The target is a glycosyltransferase.

Target sequence: MRLSILMPVFNEEATLRKAVDRVLAVEFQEGVEIEFVIVNDGSRDRTREILDSLEDPRIRVFHQPRNQGKGAAISRAVQEATGDYVIICDADEEYRPSEIPSLLQPVLDEEAELVYGSRTFGSHTSFSYWYVLGNKGVNLITNILFNAYISDVETCFKLMPLSLYRSLGIREKGFGMEAEVTGKLLARGYRPYEVGISYKARTREEGKKITVKDGFEAIWILVRIRLREGTRTRPPKTPVS

Starting binder sequence: MSEEEKERVFARDLALALITILVMLGPDLDIEDFDELEENFQIYKKRSKNKKSKALFQYMIDLTRYYKEKKIKKQ

Folding the sequences together gives this model.
Amino acid sequence: MRLSILMPVFNEEATLRKAVDRVLAVEFQEGVEIEFVIVNDGSRDRTREILDSLEDPRIRVFHQPRNQGKGAAISRAVQEATGDYVIICDADEEYRPSEIPSLLQPVLDEEAELVYGSRTFGSHTSFSYWYVLGNKGVNLITNILFNAYISDVETCFKLMPLSLYRSLGIREKGFGMEAEVTGKLLARGYRPYEVGISYKARTREEGKKITVKDGFEAIWILVRIRLREGTRTRPPKTPVS
Amino acid sequence: MSEEEKERVFARDLALALITILVMLGPDLDIEDFDELEENFQIYKKRSKNKKSKALFQYMIDLTRYYKEKKIKKQ
């Protein structure tokens, strides 16, 4: 099995080397090969120099001509990827690459094809009250709209076949991308196998990734998907490519 | 739960989500967004299998039109 790990990067000169080293240090199960696809989203600091200095043969680096957004960087990474499976790994400290093998295990055991790393089962003490409430609200609406029972719509750690990800035709660039991915998977009848992950913020600043408005925009995206695509209870037998 | 009851529960829960979206995001929605919503609700109303679900989809149509008119008047 070949796993493509996708990392979008923009102006990360201070943290990039550490983020890369963390991924490269992960020990995967026997018979698993990794491809580490890093897309530089037109950085203006020394990010490009650092990336161009990387020599590990598992790394493939691509540079966007200008900043076009994280979603564009991920789309480029997906286009360049060659693995059987894909997962996005941001260059931040909230998610730990060492937990990726635990998401891969249900796939290797032939128990799942789509796997989410759920933060609901892990530590959460660094979240603000409002952030937690907003995330639960998005989860609740998603589960109602698609008759599903998933615990973390907005997790970064979504592991799936590369061909499945490509078939989704993801268009959202920001927070809405995570909701769009989940909404389209659920509309097509896919249901994720969920693995608990440890989630630990190490910053003393508030986790302001999701505002109230962002939460409602996610719900808006999910409603539109439900209305346009309907919902299935089982995936099609022959997924696109 | 019967298929009729499942349809009715879906329509009710969608109406609640719609109310929240229109209140919170209404100023940010374009006229085309309102037209898209109404078009989809008309389709669901036509395909609906019972009177209560049809009434809920009609309610969502009326609510969408109300917020559309409110946006037009605010311009």

All structures and binding outcomes here are computed predictions, not measurements.

## Variant 1: position 20

Thr20 to Ser, in the binder's first helix, is predicted to bind far better than the starting design. The start has no reliable placement on the target, while the variant settles with Ser20 against the target's Phe216. Serine lacks threonine's methyl group, which may ease a tight fit, though this contact alone hardly explains so large a gain. The variant becomes the template, the best design so far and the base for further edits.

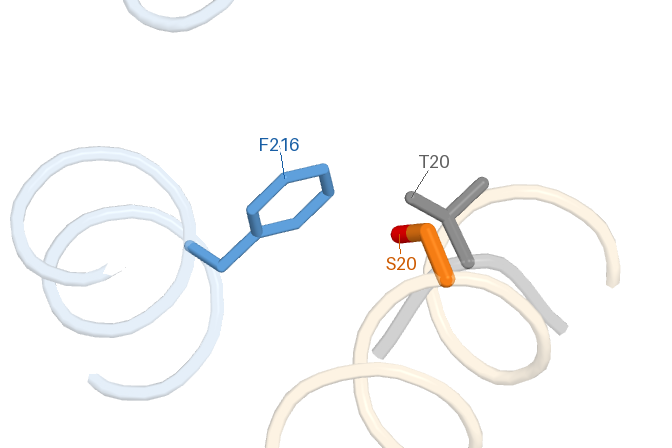
Thr20 to Ser beside Phe216, with the old side chain in gray, the new one in orange and target residues in blue. These views use one predicted model apiece and draw its polar contacts as dashes; only those that persist from model to model count as bonds in the text.

## Variant 2: positions 10 and 14

With Phe10 to Leu and Leu14 to Met, the binder is expected to bind far less tightly. In the template's first helix, Phe10 rests on the target's Leu145 and Arg226, and Leu14 on its Val223. The variant has no dependable docking position. Both replacements are hydrophobic, so shape probably matters here as well as greasiness.

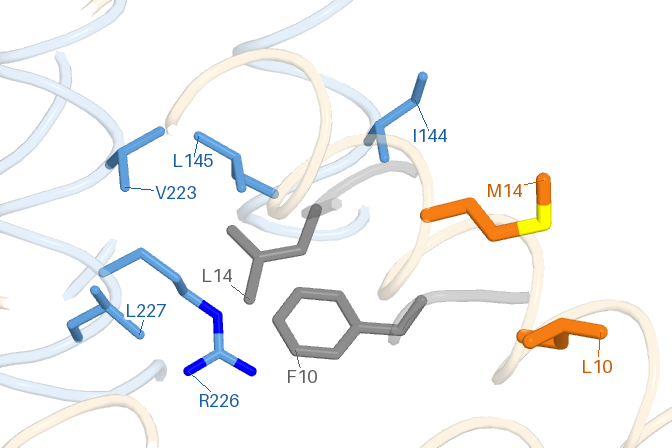
Phe10 to Leu and Leu14 to Met, overlaid on the template's pose near target Leu145, Val223 and Arg226.

## Variant 3: positions 21, 40, 51 and 70

When Ile21 to Val, Asn40 to Leu, Lys51 to Pro and Lys70 to Glu are modeled, the complex is greatly destabilized. The binder sits differently, and Val21 loses isoleucine's hold on the target's Ile219, Trp220 and Val223. In the second helix, Leu40 keeps asparagine's contact with target Leu227 and adds Arg228. Positions 51 and 70, in the third helix, make no lasting target contact before or after, although proline could disrupt that helix.

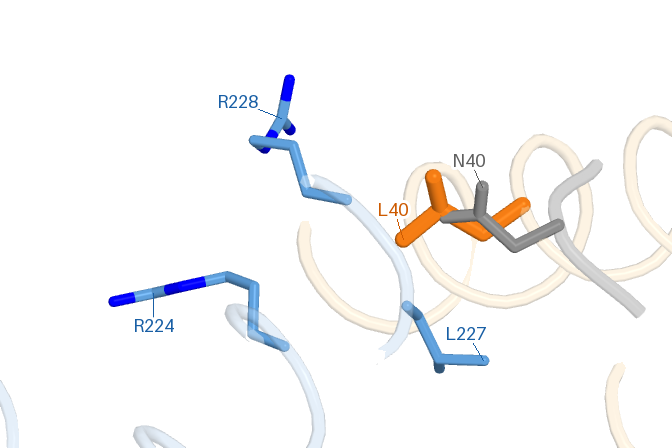
Asn40 to Leu near target Arg224, Leu227 and Arg228.

## Variant 4: positions 10, 13, 36 and 41

Phe10 to Ala, Asp13 to Glu, Glu36 to Arg and Phe41 to Gln together give a far worse prediction than the template. No convincing complex forms. The edits remove the rings that meet target Leu145, Arg226 and Leu227, and lengthen the side chain beside target Ile144. They also replace Glu36's salt bridge to target Arg228 with a potentially repulsive positive charge. Any of these could contribute.

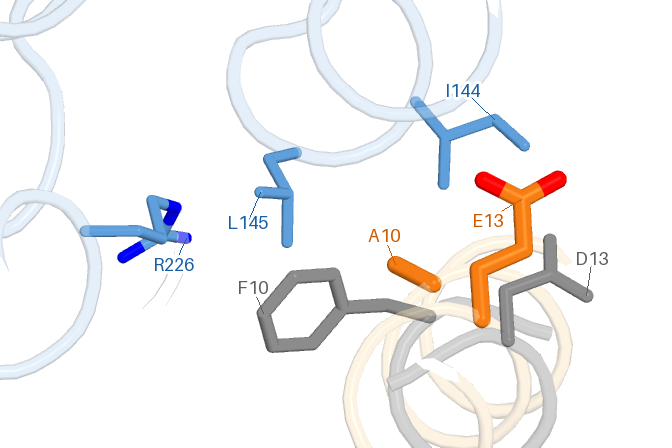
Phe10 to Ala and Asp13 to Glu, overlaid on the template's pose near target Ile144, Leu145 and Arg226.

## Variant 5: position 44

With Tyr44 to Gln, binding is expected to be far weaker. Tyr44, in the second helix, hydrogen bonds with the target's Arg226, including its backbone, and lies against Leu227. Gln44 keeps no stable contact with the target. Glutamine can form hydrogen bonds too, but it apparently lacks the reach and broad face of tyrosine.

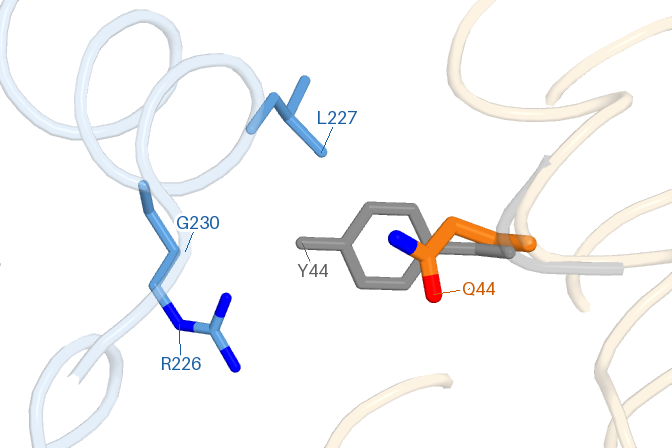
Tyr44 to Gln near target Arg226, Leu227 and Gly230.

## Variant 6: positions 20, 28, 36 and 37

Modeling Ser20 to Gln, Asp28 to Glu, Glu36 to Arg and Leu37 to Ala strongly destabilizes the complex. The binder's position becomes uncertain. In the template, Ser20 meets target Phe216, Asp28 and Glu36 pair with target Lys213 and Arg228, and Leu37 leans on target Trp220. Reversing the charge at 36 and shrinking residue 37 are plausible causes, but neither is isolated.

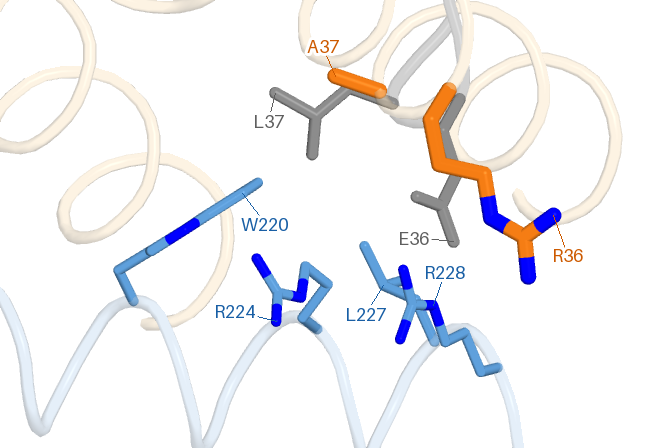
Glu36 to Arg and Leu37 to Ala, overlaid on the template's pose near target Trp220, Arg224 and Arg228.

## Variant 7: positions 10, 21, 36 and 40

Against the template, Phe10 to Ile, Ile21 to Ala, Glu36 to His and Asn40 to Gln are predicted to be far worse. The variant finds no clear binding mode. Alanine is probably too short to fill Ile21's place among the target's Ile219, Trp220 and Val223. The ring at 10 and the negative charge at 36 disappear too, and the side chain facing target Leu227 grows, so the cause stays open.

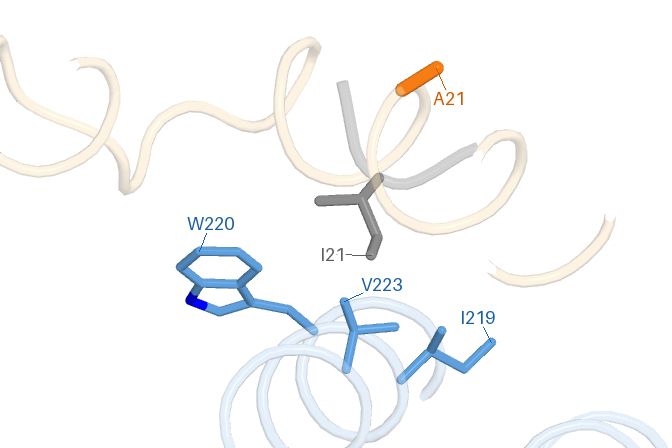
Ile21 to Ala, overlaid on the template's pose near target Ile219, Trp220 and Val223.

## Variant 8: positions 25 and 36

With Leu25 to Phe and Glu36 to Gln, the binder is expected to hold on far less tightly. It no longer docks reliably. Leu25, in the first helix, nestles among the target's Lys213, Phe216, Glu217 and Trp220, where a rigid ring may not fit. Gln36 keeps glutamate's shape but drops the charge that pairs with target Arg228.

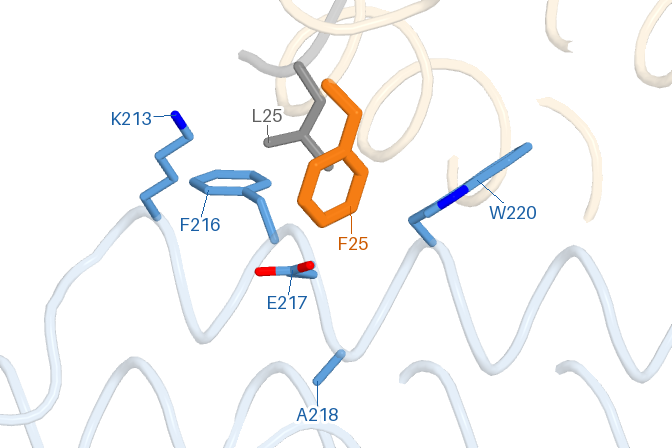
Leu25 to Phe, overlaid on the template's pose near target Lys213, Phe216, Glu217 and Trp220.

## Variant 9: positions 17, 21, 36 and 44

When Ala17 to Ser, Ile21 to Val, Glu36 to Ile and Tyr44 to Glu are modeled, the complex is much less stable. No trustworthy placement emerges. Ala17 only grazes target Val223 in the template, but the other edits trim Ile21's hydrophobic surface, remove the charge facing target Arg228 and take the ring away from target Arg226 and Leu227. Their effects cannot be separated.

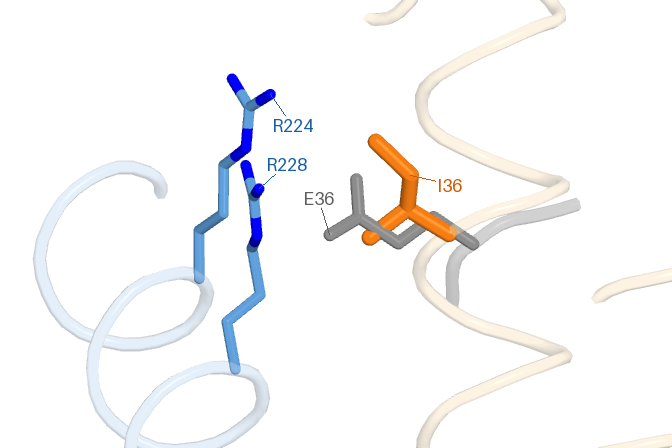
Glu36 to Ile near target Arg224 and Arg228.

## Variant 10: position 25

Leu25 to Phe alone is predicted to be far worse than the template. The binder again fails to settle, so this edit is enough to account for variant 8, whatever Gln36 does there. The space by the target's Phe216 and Trp220 seems to suit leucine better than a bulkier ring, despite those aromatic neighbors.

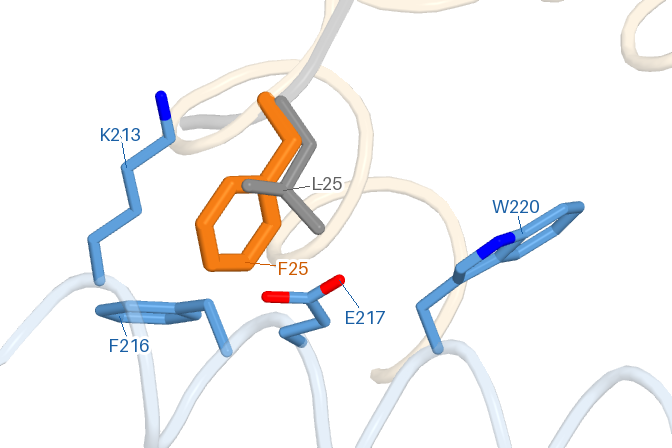
Leu25 to Phe, overlaid on the template's pose beside target Lys213, Phe216, Glu217 and Trp220.

## Variant 11: position 37

With Leu37 to Val, the binder is expected to bind far more weakly. Leu37 reaches from the second helix to the target's Trp220, and without it there is no well-defined complex. Valine is shorter and branches next to the backbone, so it may both fall short of the tryptophan and sit less comfortably in a helix.

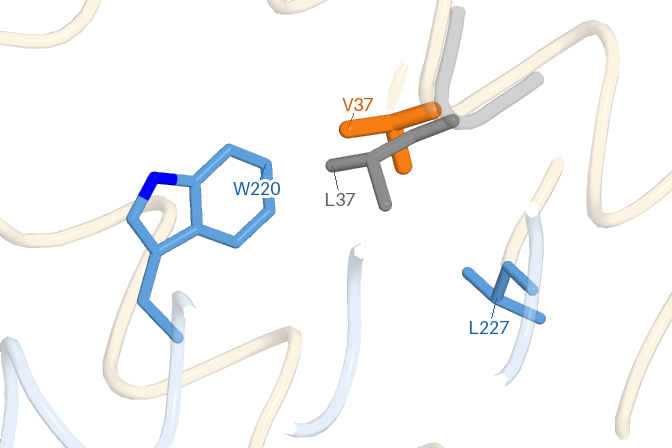
Leu37 to Val, overlaid on the template's pose near target Trp220 and Leu227.

## Variant 12: positions 13, 24, 25 and 40

Modeled together, Asp13 to Phe, Met24 to Tyr, Leu25 to His and Asn40 to Trp greatly destabilize the complex. The docking becomes unreliable. In the template, Asp13 touches target Ile144, Met24 and Leu25 share target Phe216, and Asn40 meets target Leu227. Every edit introduces a ring, so crowding is a reasonable guess.

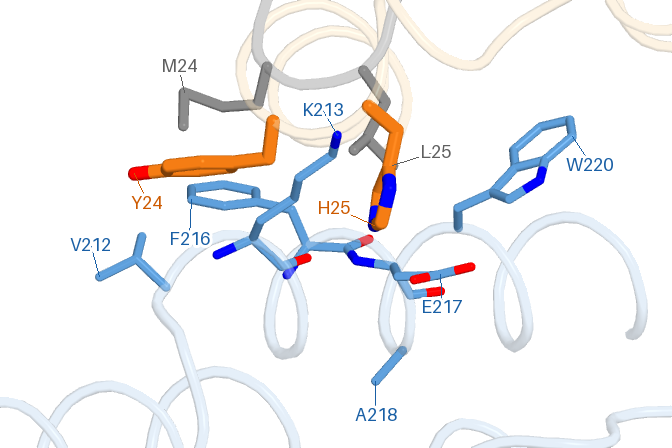
Leu25 to His and Met24 to Tyr, overlaid on the template's pose near target Lys213, Phe216, Glu217 and Trp220.

## Variant 13: positions 28, 40, 41 and 55

Compared with the template, Asp28 to Glu, Asn40 to Leu, Phe41 to Leu and Ala55 to Glu are predicted to bind better. Glu28 keeps the salt bridge to target Lys213, though it approaches the like charge of target Glu217. Leu40 adds target Arg228 to its contact with Leu227. Meanwhile, residue 41 lets go of Leu227, the binder's Leu25 loses target Trp220, and position 55 stays out of steady contact.

Leucine at 40 plausibly suits Leu227 and the arginine's hydrocarbon stem, but it also appears in the much weaker variant 3, and no single edit can take the credit. All four carry forward into the new template.

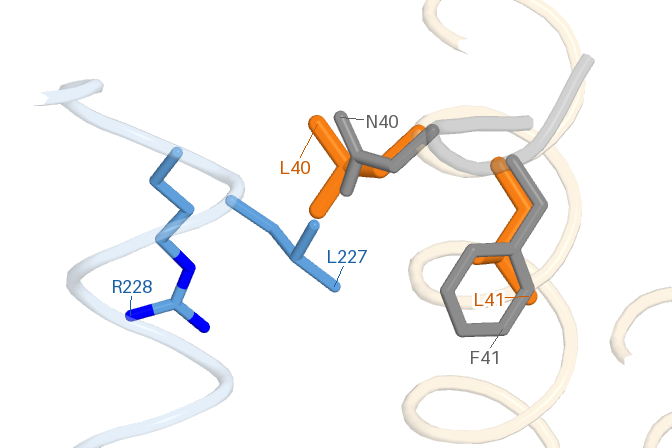
Asn40 to Leu and Phe41 to Leu near target Leu227 and Arg228.

## Variant 14: positions 25 and 44

With Leu25 to Met and Tyr44 to His, the binder is expected to bind less tightly. Met25 keeps target Phe216 and Glu217 and trades Lys213 for Trp220, while the binder's Leu41 regains target Leu227. His44 still lies against Leu227 and hydrogen bonds to its backbone, but loses tyrosine's bonding to target Arg226. The shorter reach at 44 may be the cost, though Met25 could share in it.

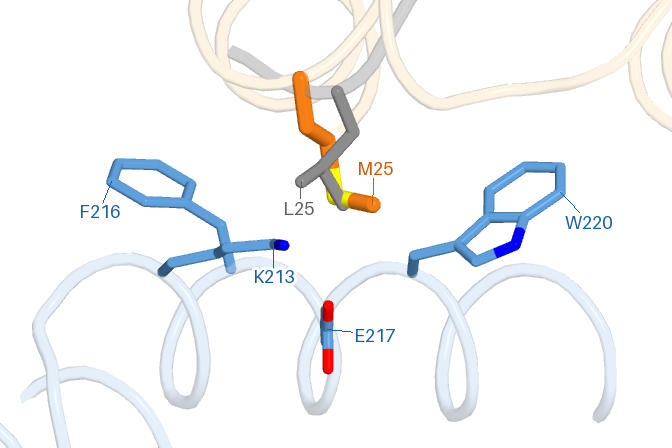
Leu25 to Met near target Lys213, Phe216, Glu217 and Trp220.

## Variant 15: positions 10, 25, 28 and 44

When Phe10 to Met, Leu25 to Lys, Glu28 to Gln and Tyr44 to Phe are modeled, the complex loses much of its stability. The binder has no firm placement. Met10 lacks the ring that rests on target Arg226, and Phe44 lacks tyrosine's hydrogen-bonding hydroxyl. Near target Lys213, the edits add a positive charge and remove a negative one, which is probably unfavorable as well.

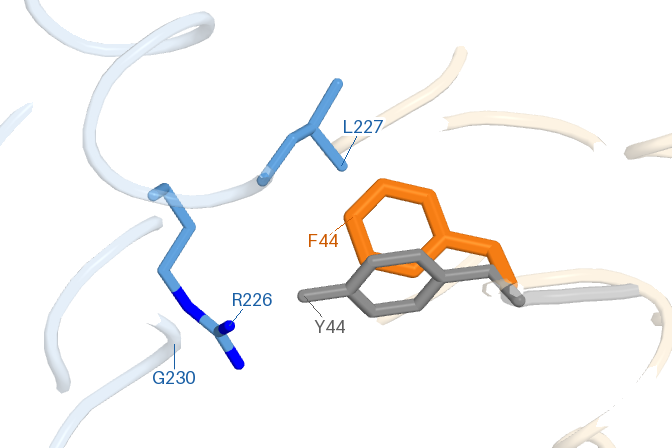
Tyr44 to Phe, overlaid on the template's pose near target Arg226, Leu227 and Gly230.

## Variant 16: positions 14 and 24

Leu14 to Trp with Met24 to Leu gives a far worse prediction than the template. No credible docking remains. Tryptophan may be too large for Leu14's spot on target Val223, and branched leucine may not follow target Phe216 as flexible methionine does.

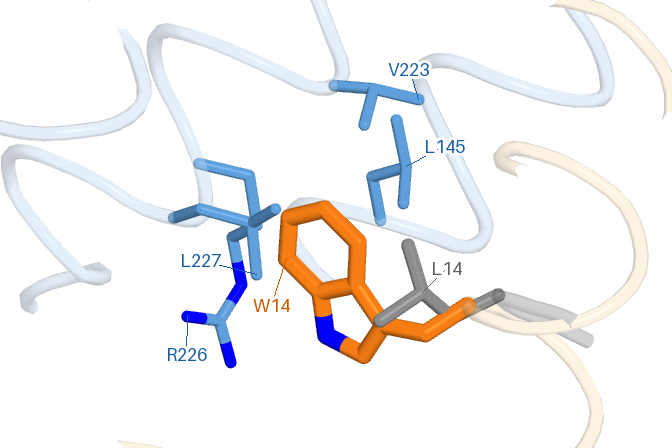
Leu14 to Trp, overlaid on the template's pose near target Leu145, Val223, Arg226 and Leu227.

## Variant 17: positions 10 and 36

With Phe10 to Leu and Glu36 to Phe, binding is expected to weaken sharply. The variant does not settle on the target. It gives up both the ring against target Arg226 and the salt bridge to target Arg228. Every variant that changes either position fares badly, though always alongside other edits.

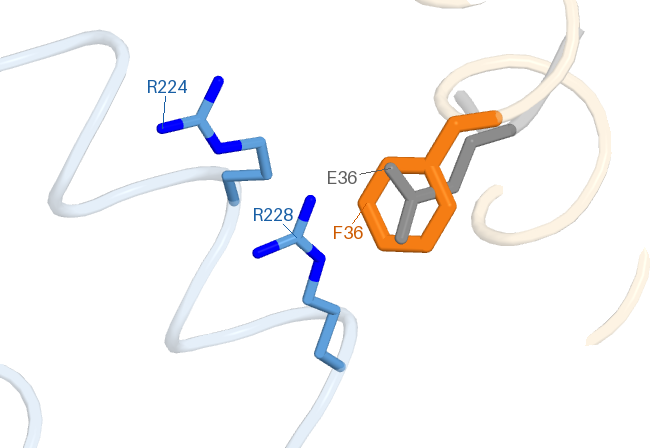
Glu36 to Phe, overlaid on the template's pose near target Arg224 and Arg228.

## Variant 18: positions 17 and 74

When Ala17 to Leu and Lys74 to Ser are modeled, the complex is stabilized. Ala17, in the first helix, only brushes the target's Ile219 and Val223, whereas Leu17 reaches Ile141 and Leu145 on another target helix. Position 74 has no lasting target contact either way. The added hydrophobic packing is the likelier explanation, although the edits are not tested separately. Both are kept.

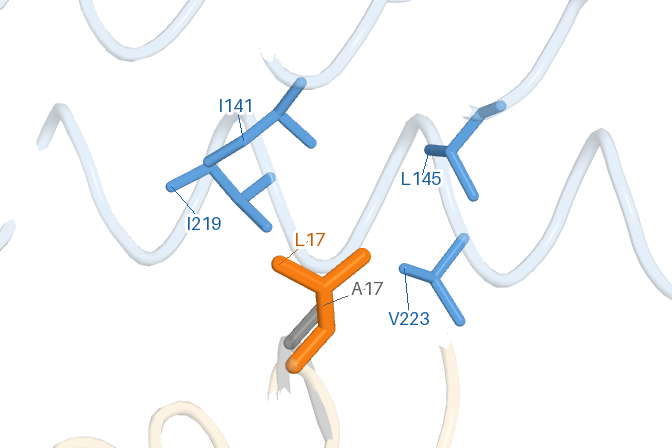
Ala17 to Leu among target Ile141, Leu145, Ile219 and Val223.

## What the target wants

Variant 18 is the best design overall, with a confidently modeled interface and far better predicted binding than the start. It carries Ala17 to Leu, Thr20 to Ser, Asp28 to Glu, Asn40 to Leu, Phe41 to Leu, Ala55 to Glu and Lys74 to Ser.

Final binder sequence: MSEEEKERVFARDLALLLISILVMLGPELDIEDFDELEELLQIYKKRSKNKKSKELFQYMIDLTRYYKEKKIKSQ

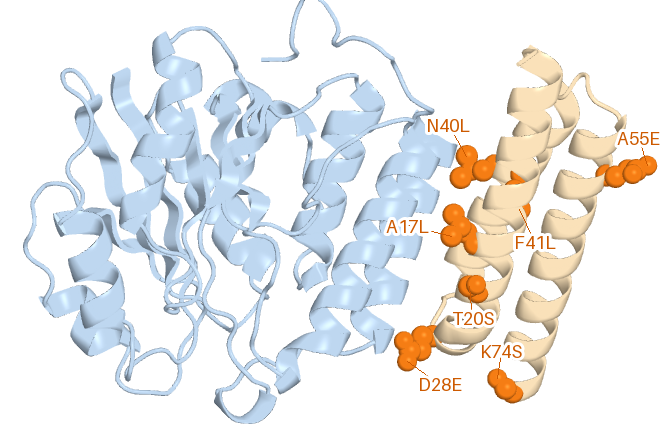
The final complex, with the target in pale blue, the binder in pale orange and side chains that differ from the start as orange spheres.

The predictions favor a closely fitted hydrophobic face on the binder's first two helices. Leu14 and Ile21 cover the target's Val223, and Leu17 reaches its Ile141 and Leu145. Met24 and Leu25 meet target Phe216, while Ile21, Leu25 and Leu37 gather around target Trp220, joined by the binder's Leu29 and Asp33. Leu40 covers target Leu227. At position 20, serine is favored over threonine, even though it has no steady target contact in the final model.

Around that face, the models favor partners for the target's positive residues: Glu28 for Lys213, Glu36 for Arg224 and Arg228, and the ring of Phe10 and the hydrogen-bonding Tyr44 for Arg226.

The clearest things to avoid, each predicted to be very costly alone, are phenylalanine at 25, valine at 37 and glutamine at 44. Combined edits also argue, less directly, against shrinking Ile21, replacing Phe10 or removing the negative charge at 36.